Researcher: The target is a leucine-rich repeat domain-containing protein from Streptomyces, possibly just one domain of it: MLEYLVLDNTDVVDLQPLRELRCLTFLSAAGTDVLDIADVPESLEQLSLSQTKVSDIARVRSLTSLRRINLDYAPVRDLRPLSDVPTLKYVSLLQAQAGIPEDLELRGVEVNYRSWPAW

The starting binder is a nanobody, numbered sequentially along its chain: QVKLEESGGGLVQAGGSLRLSCAASERRVSRNAMAWFRQAPGAEREFVAVIIWILGLTYYADSVKGRFTISRDNAKVTVYLQMNNLKREDTAVYFCAVSRNLDRPNIPENMDYWGQGTQVTVSS

The predicted pose of the binder on its target:
């Protein structure tokens, strides 16, 4: 009945084992070499991919409970899948590498965005 | 435990060039910011340059902008500092450092790992 998992700053790459964690609502893989999120469980409410190598976020369209996502410093080249997540309330996009969908703020999604350097 | 090994320092005439290298023992630094700092005798360590490895984004202290270039080699897990048009005020021990804090990688207190340093001496 695992609901909360933090893999931060580990050498994990493959999230395939997580596909069976149907009660998982919080996952952080920040600071890992994760590239592919196709296997994250659909039950997720919060997902952190900060400082990962993730570039393709199409999987978020299947995350029907997702409320918060962190993509800080991730090399995501297309942010449009976020528009297809009606439950989304917050996204963090420090150093976003693609245009931020305009509909997010119009829908009341909190968008945390800053271009580097932040100092 | 990450180990950082700097090389390439030495004595050079003003107006000359040097290239510093920083080889990391662990590939995981490619998820972090890697920076160069320097310390002249009797001074505090000061920021020189940083690269956010994943994105290839770079930033430089004003005093070196246009003269120094930071770069990376993913295969060798190595960061370089190309120093051109060197001046006497560039004389210092140069330190390579790694930070997991990508928001403020220009602050020495945010560095998680430090190299031993390599001396750069610019003669008149």
């Amino acid at each position: 009945m695992l609901e909360y998992l933090v893999l931060d700053n580990t050498d994990v790459v493959d999230l395939q084992p997580l596909r069976e964690l149907r009660c998982l609502t919080f996952l952080s893989a920040a600071g890992t070499d994760v590239l592919d999120i196709a296997d994250v469980p659909e039950s997720l409410e919060q997902l952190s991919l900060s400082q990962t190598k993730v570039s393709d976020i199409a999987r978020v369209r299947s995350l029907t409970s997702l409320r918060r996502i962190n993509l800080d410093y991730a090399p995501v080249r297309d942010l449009r899948p976020l528009s297809d997540v009606p439950t989304l309330k917050y996204v963090s996009l420090l150093q976003a590498q693609a245009g931020i969908p305009e509909d997010l703020e119009l829908r009341g999604v909190e968008v945390n965005y800053r271009s580097w350097p932040a100092w | 435990q990450v180990k950082l090994e700097e090389s390439g320092g030495g004595l050079v005439q003003a107006g000359g060039s040097l290239r510093l290298s920083c080889a990391a023992s662990e590939r995981r630094v490619s998820r972090n910011a890697m920076a160069w700092f320097r310390q002249a005798p009797g001074a505090e360590r000061e920021f020189v340059a940083v690269i956010i490895w994943i994105l290839g984004l770079t930033y430089y202290a004003d005093s070196v902008k246009g003269r120094f270039t930071i770069s990376r080699d993913n295969a060798k897990v190595t960061v370089y500092l190309q120093m051109n048009n060197l001046k006497r005020e560039d004389t210092a021990v140069y330190f390579c450092a790694v930070s997991r804090n990508l928001d403020r990688p220009n602050i020495p207190e945010n560095m998680d790992y430090w190299g031993q340093g390599t001396q750069v001496t610019v003669s008149s």

Where do they meet?

Modeller: On target loops carrying Gly31 to Asp33, Gln51, Lys53, Tyr73 to Pro75, Ala96 and Trp116 to Trp119, plus strand residues Leu94 and Arg114. Every structure and binding outcome here is computed from modelled interfaces rather than measured.

Researcher: Take W53L in CDR2 with N106V in CDR3. Binder Trp53 has no steady contact, and Asn106 rests on target Trp119. Could these changes cost the binder some grip?

Modeller: No, the predicted grip tightens greatly, and this becomes the parent sequence. Leu53 makes no steady contact either, while Val106 stays on Trp119, whose ring may suit a nonpolar neighbour. Binder Arg31 loses its salt bridge to target Asp11 but gains a hydrogen bond to the Thr32 backbone and packing on Thr52 and Lys53. Neither change can be credited alone.

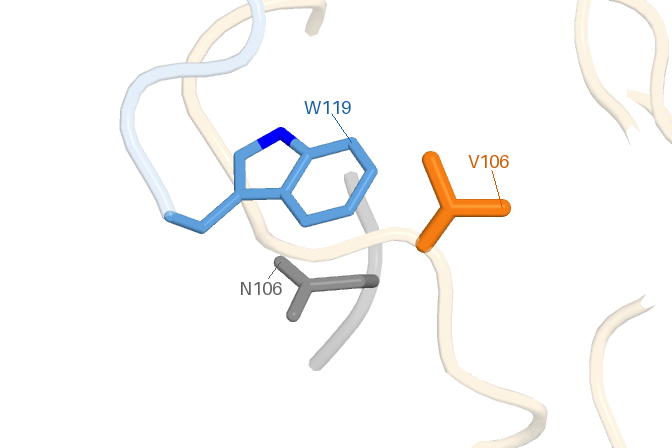
N106V beside target Trp119, with the old side chain gray, the new one orange and target residues blue. Only one of the repeated predictions is pictured each time, with dashes for its possible hydrogen bonds; the discussion ignores those that don't recur across predictions.

Researcher: In CDR2, Leu57 lies against target Ala96 and Trp116, and Tyr59 against Trp116, Pro117 and Trp119. Does the L57V, Y59G variant enhance binding?

Modeller: No, it sharply reduces predicted binding. Val57 reaches only Trp116, and Gly59 merely grazes Trp119. Shrinking both side chains probably leaves the target's tryptophans poorly covered.

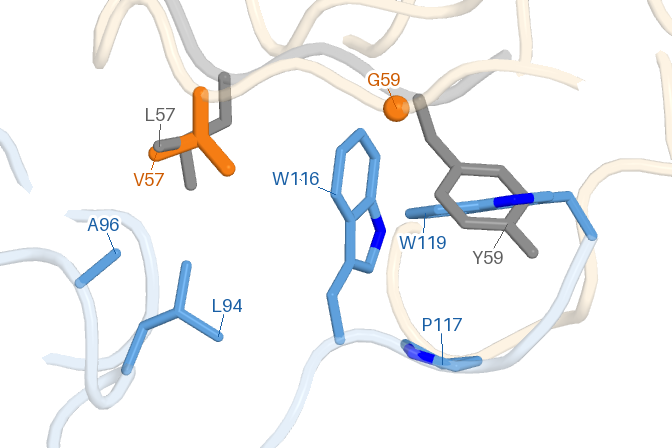
L57V and Y59G with target Ala96, Trp116, Pro117 and Trp119.

Researcher: R28I replaces a CDR1 arginine that brushes target Asp33, and L57Q replaces that leucine on Ala96 and Trp116. Is this variant stronger than the parent sequence?

Modeller: No, it is predicted to be much weaker, with no reliable placement on the target. Glutamine's polar amide may suit that nonpolar patch badly, though R28I could contribute.

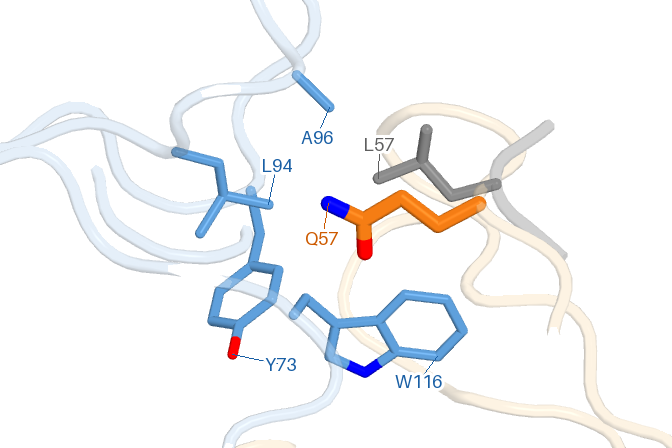
L57Q laid onto the parent's pose, near target Ala96 and Trp116.

Researcher: In CDR1, Asn32 just reaches target Gln51. In CDR3, Leu102 nestles against Gln51 and Tyr73, and its backbone hydrogen-bonds to Tyr73. Does the nanobody bind better with N32S and L102Q?

Modeller: No, far worse in the prediction, and its position becomes uncertain. Glutamine could still make the backbone bond, so lost hydrophobic packing on Tyr73 is a plausible cause.

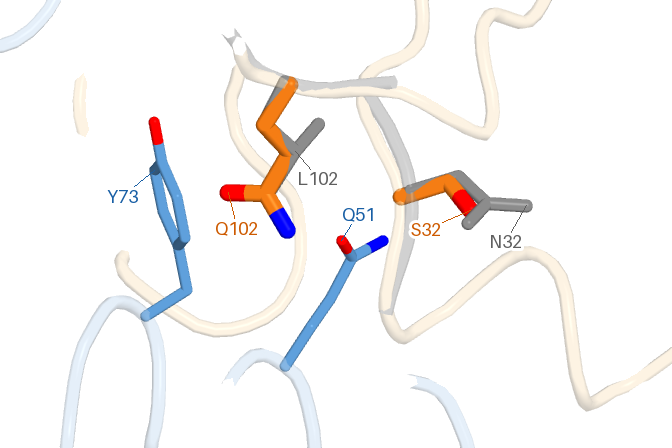
L102Q and N32S laid onto the parent's pose, with target Gln51 and Tyr73.

Researcher: In CDR1, Ser30 skims target Lys53. Arg31 forms a salt bridge with Asp33, hydrogen-bonds to the Gly31 and Thr32 backbone and, through its own backbone, to Gln51. Could S30N with R31Y weaken the hold?

Modeller: Yes, the modelled hold loosens greatly. Asn30 only brushes Asp33, and Tyr31 finds no steady partner. Tyrosine lacks arginine's charge and multiple hydrogen-bond donors, which likely matters beside an aspartate and exposed backbone carbonyls.

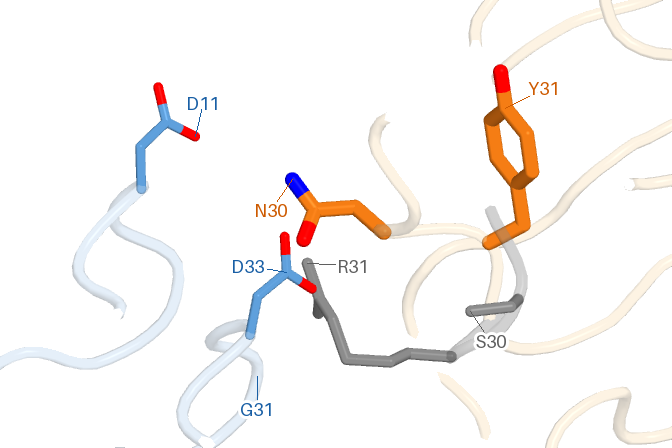
R31Y and S30N near target Asp11, Gly31 and Asp33, with the old binder laid onto the new pose.

Researcher: N32T alters the asparagine at the edge of target Gln51, and L55Y a CDR2 leucine lying on Tyr73 and Pro75. Does this variant enhance binding?

Modeller: No, computed binding drops steeply, and no dependable pose emerges. The spot may fit leucine's shape too closely to accept a ring, but N32T clouds that reading.

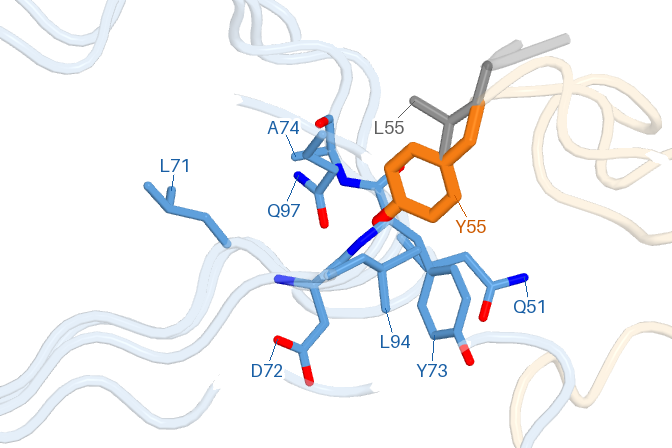
L55Y laid onto the parent's pose, near target Tyr73, Ala74 and Leu94.

Researcher: R31N replaces the arginine paired with target Asp33, and L102R the leucine on Gln51 and Tyr73. Is this a stronger binder than the parent sequence?

Modeller: No, it is expected to be far weaker, and its placement is unresolved. Asparagine is short and neutral, so it cannot form the salt bridge, while Arg102 would bring charge where leucine packed. Either could be responsible.

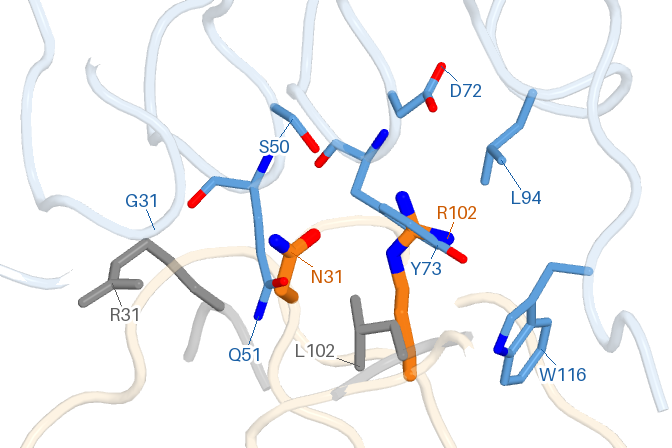
L102R and R31N laid onto the parent's pose, with target Gly31, Gln51 and Tyr73.

Researcher: Binder Leu55 and Leu102 both lean on target Tyr73. Is binding better with L55N and L102I?

Modeller: No, predicted binding is much worse, without a trustworthy pose. Asparagine gives up hydrophobic surface, and isoleucine branches nearer the backbone than leucine does. Together they may spoil the fit around Tyr73.

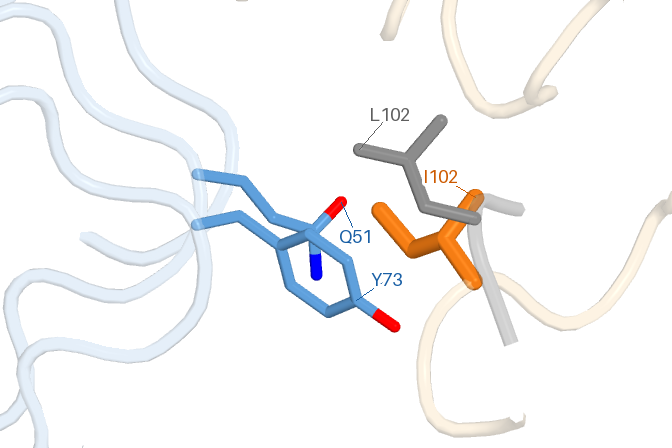
L102I with target Gln51 and Tyr73.

Researcher: Now R31Y comes with V50P. Arg31 holds the target's Gly31 to Asp33 loop, and Val50, in CDR2, touches Trp116. Could this pair cost some grip?

Modeller: Yes, the computed grip is far looser. Pro50 still touches Trp116, but Tyr31 only leans on Lys53, and the binder's Arg100 backbone lets go of Gln51. Both Tyr31 variants lose arginine's polar network, which suggests a shared cause.

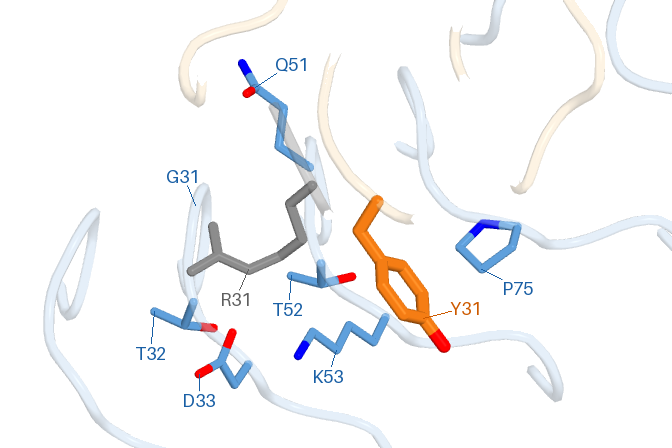
R31Y with target Gly31, Thr32, Asp33 and Lys53.

Researcher: L55V changes the leucine on target Tyr73 and Pro75, and R104I a CDR3 arginine that grazes Trp119. Does this variant enhance binding?

Modeller: No, it greatly reduces predicted binding and leaves the pose in doubt. Valine may be too short. With tyrosine and asparagine also faring poorly, position 55 seems to need leucine's size and nonpolar character, though each came with another change.

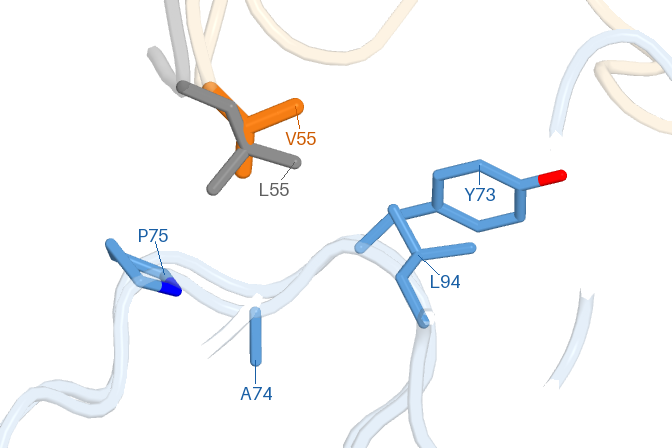
L55V with target Tyr73, Ala74 and Pro75.

Researcher: In CDR2, Ile52 contacts target Tyr73 and Trp116, and Ile54 contacts Lys53 and Pro75. Is the I52F, I54V variant stronger than the parent sequence?

Modeller: No, much weaker by prediction, with no convincing arrangement. Phenylalanine may crowd the target's aromatic rings, while valine offers less surface to Pro75.

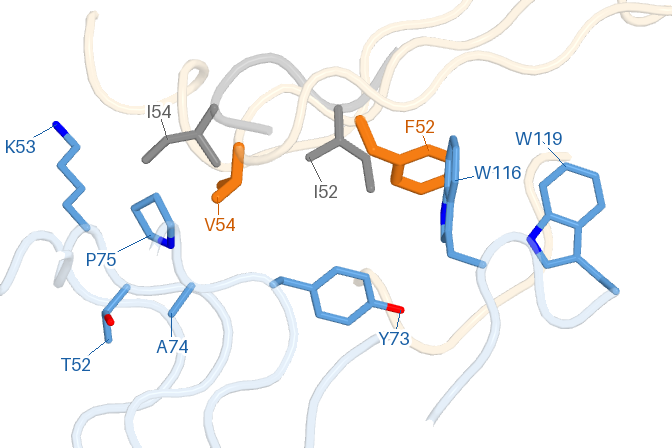
I54V and I52F laid onto the parent's pose, with target Lys53, Tyr73, Pro75 and Trp116.

Researcher: In CDR3, Ser99 has no steady contact, and Arg100 hydrogen-bonds to target Gln51 through its backbone. Does the nanobody bind better with S99L and R100N?

Modeller: Yes, it is predicted to bind better, and this becomes the parent sequence. Leu99 has no steady contact, and Asn100 keeps the backbone bond. Elsewhere, binder Asn32 gains a hydrogen bond to Gln51, Pro105 reaches Ala118 and Val106 reaches Pro117, although some packing goes, including Tyr59 on Trp116. The changed residues' own contacts don't explain the gain; CDR3 may settle differently.

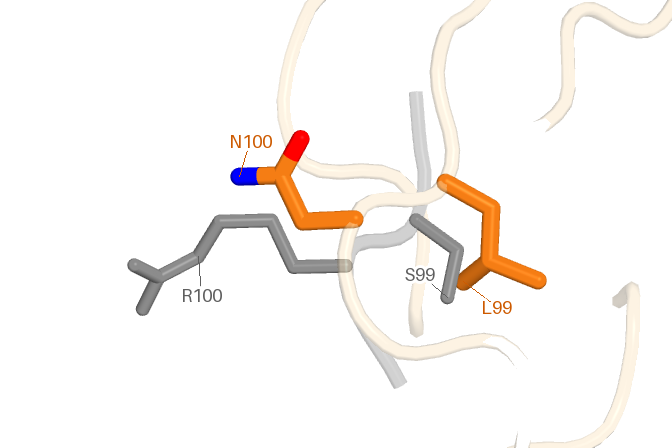
R100N and S99L, with no target residue close enough to be drawn.

Researcher: Binder Ile54 sits on target Lys53 and Pro75, and Pro105 on Ala118 and Trp119. Could I54H with P105S loosen the grip?

Modeller: Yes, the predicted grip loosens considerably, and no clear pose remains. Both changes make nonpolar contacts more polar, and serine may also relax a loop that proline stiffens.

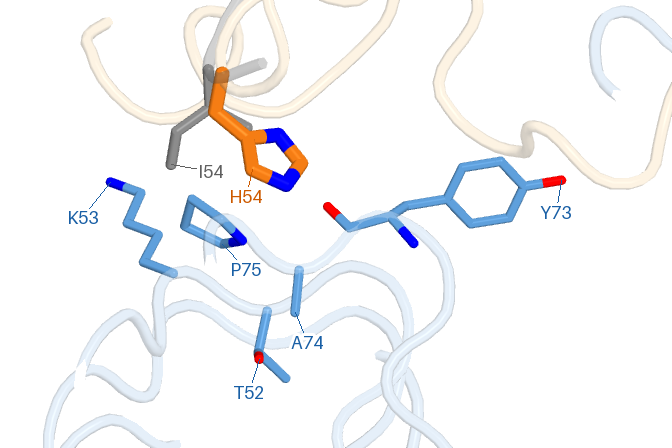
I54H laid onto the parent's pose, near target Lys53, Tyr73 and Pro75.

Researcher: I52Y replaces the isoleucine on target Tyr73 and Trp116, and L102M the leucine on Gln51 and Tyr73. Does this variant enhance binding?

Modeller: No, modelled binding falls sharply, and the placement is unreliable. Like phenylalanine, tyrosine may be too bulky at 52. Methionine, like isoleucine at 102, is hydrophobic, so leucine's shape may matter too.

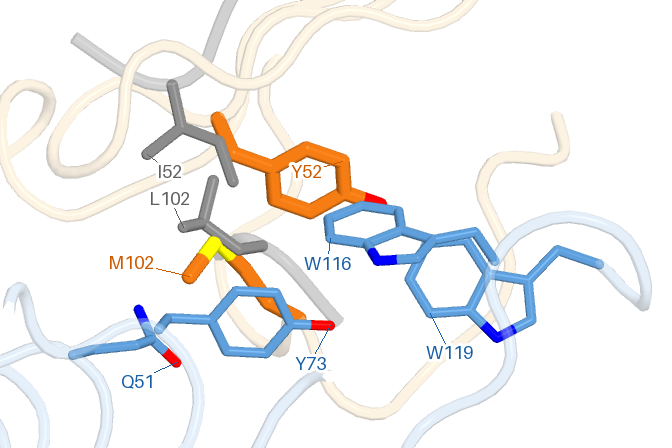
L102M and I52Y with target Gln51, Tyr73, Trp116 and Trp119.

Researcher: Binder Arg31 pairs with target Asp33 and the adjacent backbone. Asp103, in CDR3, hydrogen-bonds to Tyr73 and forms a salt bridge with Arg114. Is the R31K, D103N variant stronger than the parent sequence?

Modeller: No, it is predicted to be far weaker, with no settled pose. Lysine keeps the charge but lacks arginine's flat, many-donor tip, and asparagine gives up the charge facing Arg114. Either loss could account for it.

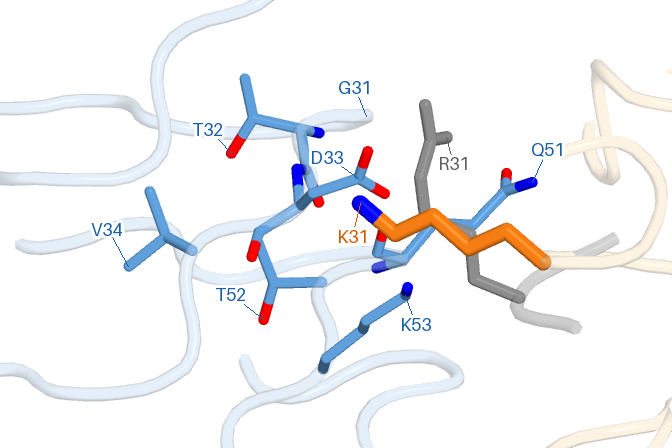
R31K laid onto the parent's pose, with target Gly31, Thr32 and Asp33.

Researcher: Which design comes out best overall?

Modeller: The one carrying W53L, S99L, R100N and N106V, predicted to bind far better than the start, with moderate confidence in its interface: QVKLEESGGGLVQAGGSLRLSCAASERRVSRNAMAWFRQAPGAEREFVAVIILILGLTYYADSVKGRFTISRDNAKVTVYLQMNNLKREDTAVYFCAVLNNLDRPVIPENMDYWGQGTQVTVSS

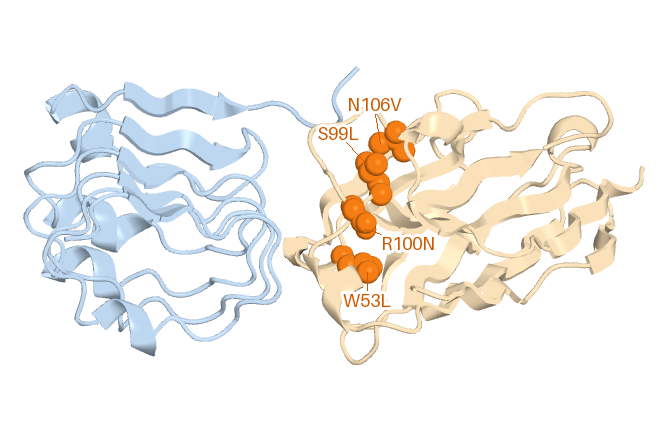
The final complex, with the target pale blue, the binder pale orange and side chains that differ from the start as orange spheres.

Researcher: What does this target want from a binder?

Modeller: The predictions favor arginine at binder position 31, facing target Asp33 and the neighbouring backbone, and aspartate at 103, facing Arg114 and Tyr73. Binder Asn32 and the backbone at 100 supply hydrogen bonds to Gln51.

They also favor closely fitted aliphatic side chains, Ile52, Ile54, Leu55 and Leu102, around target Tyr73 and Pro75, with binder Val50, Leu57, Tyr59, Pro105 and Val106 covering the Trp116 to Trp119 stretch.

They disfavor replacing Arg31, putting rings at 52 or 55, and shrinking the nonpolar contacts or making them polar. Changes came in pairs, so each preference is an inference. The predicted gains came from changing peripheral side chains while leaving those central residues in place.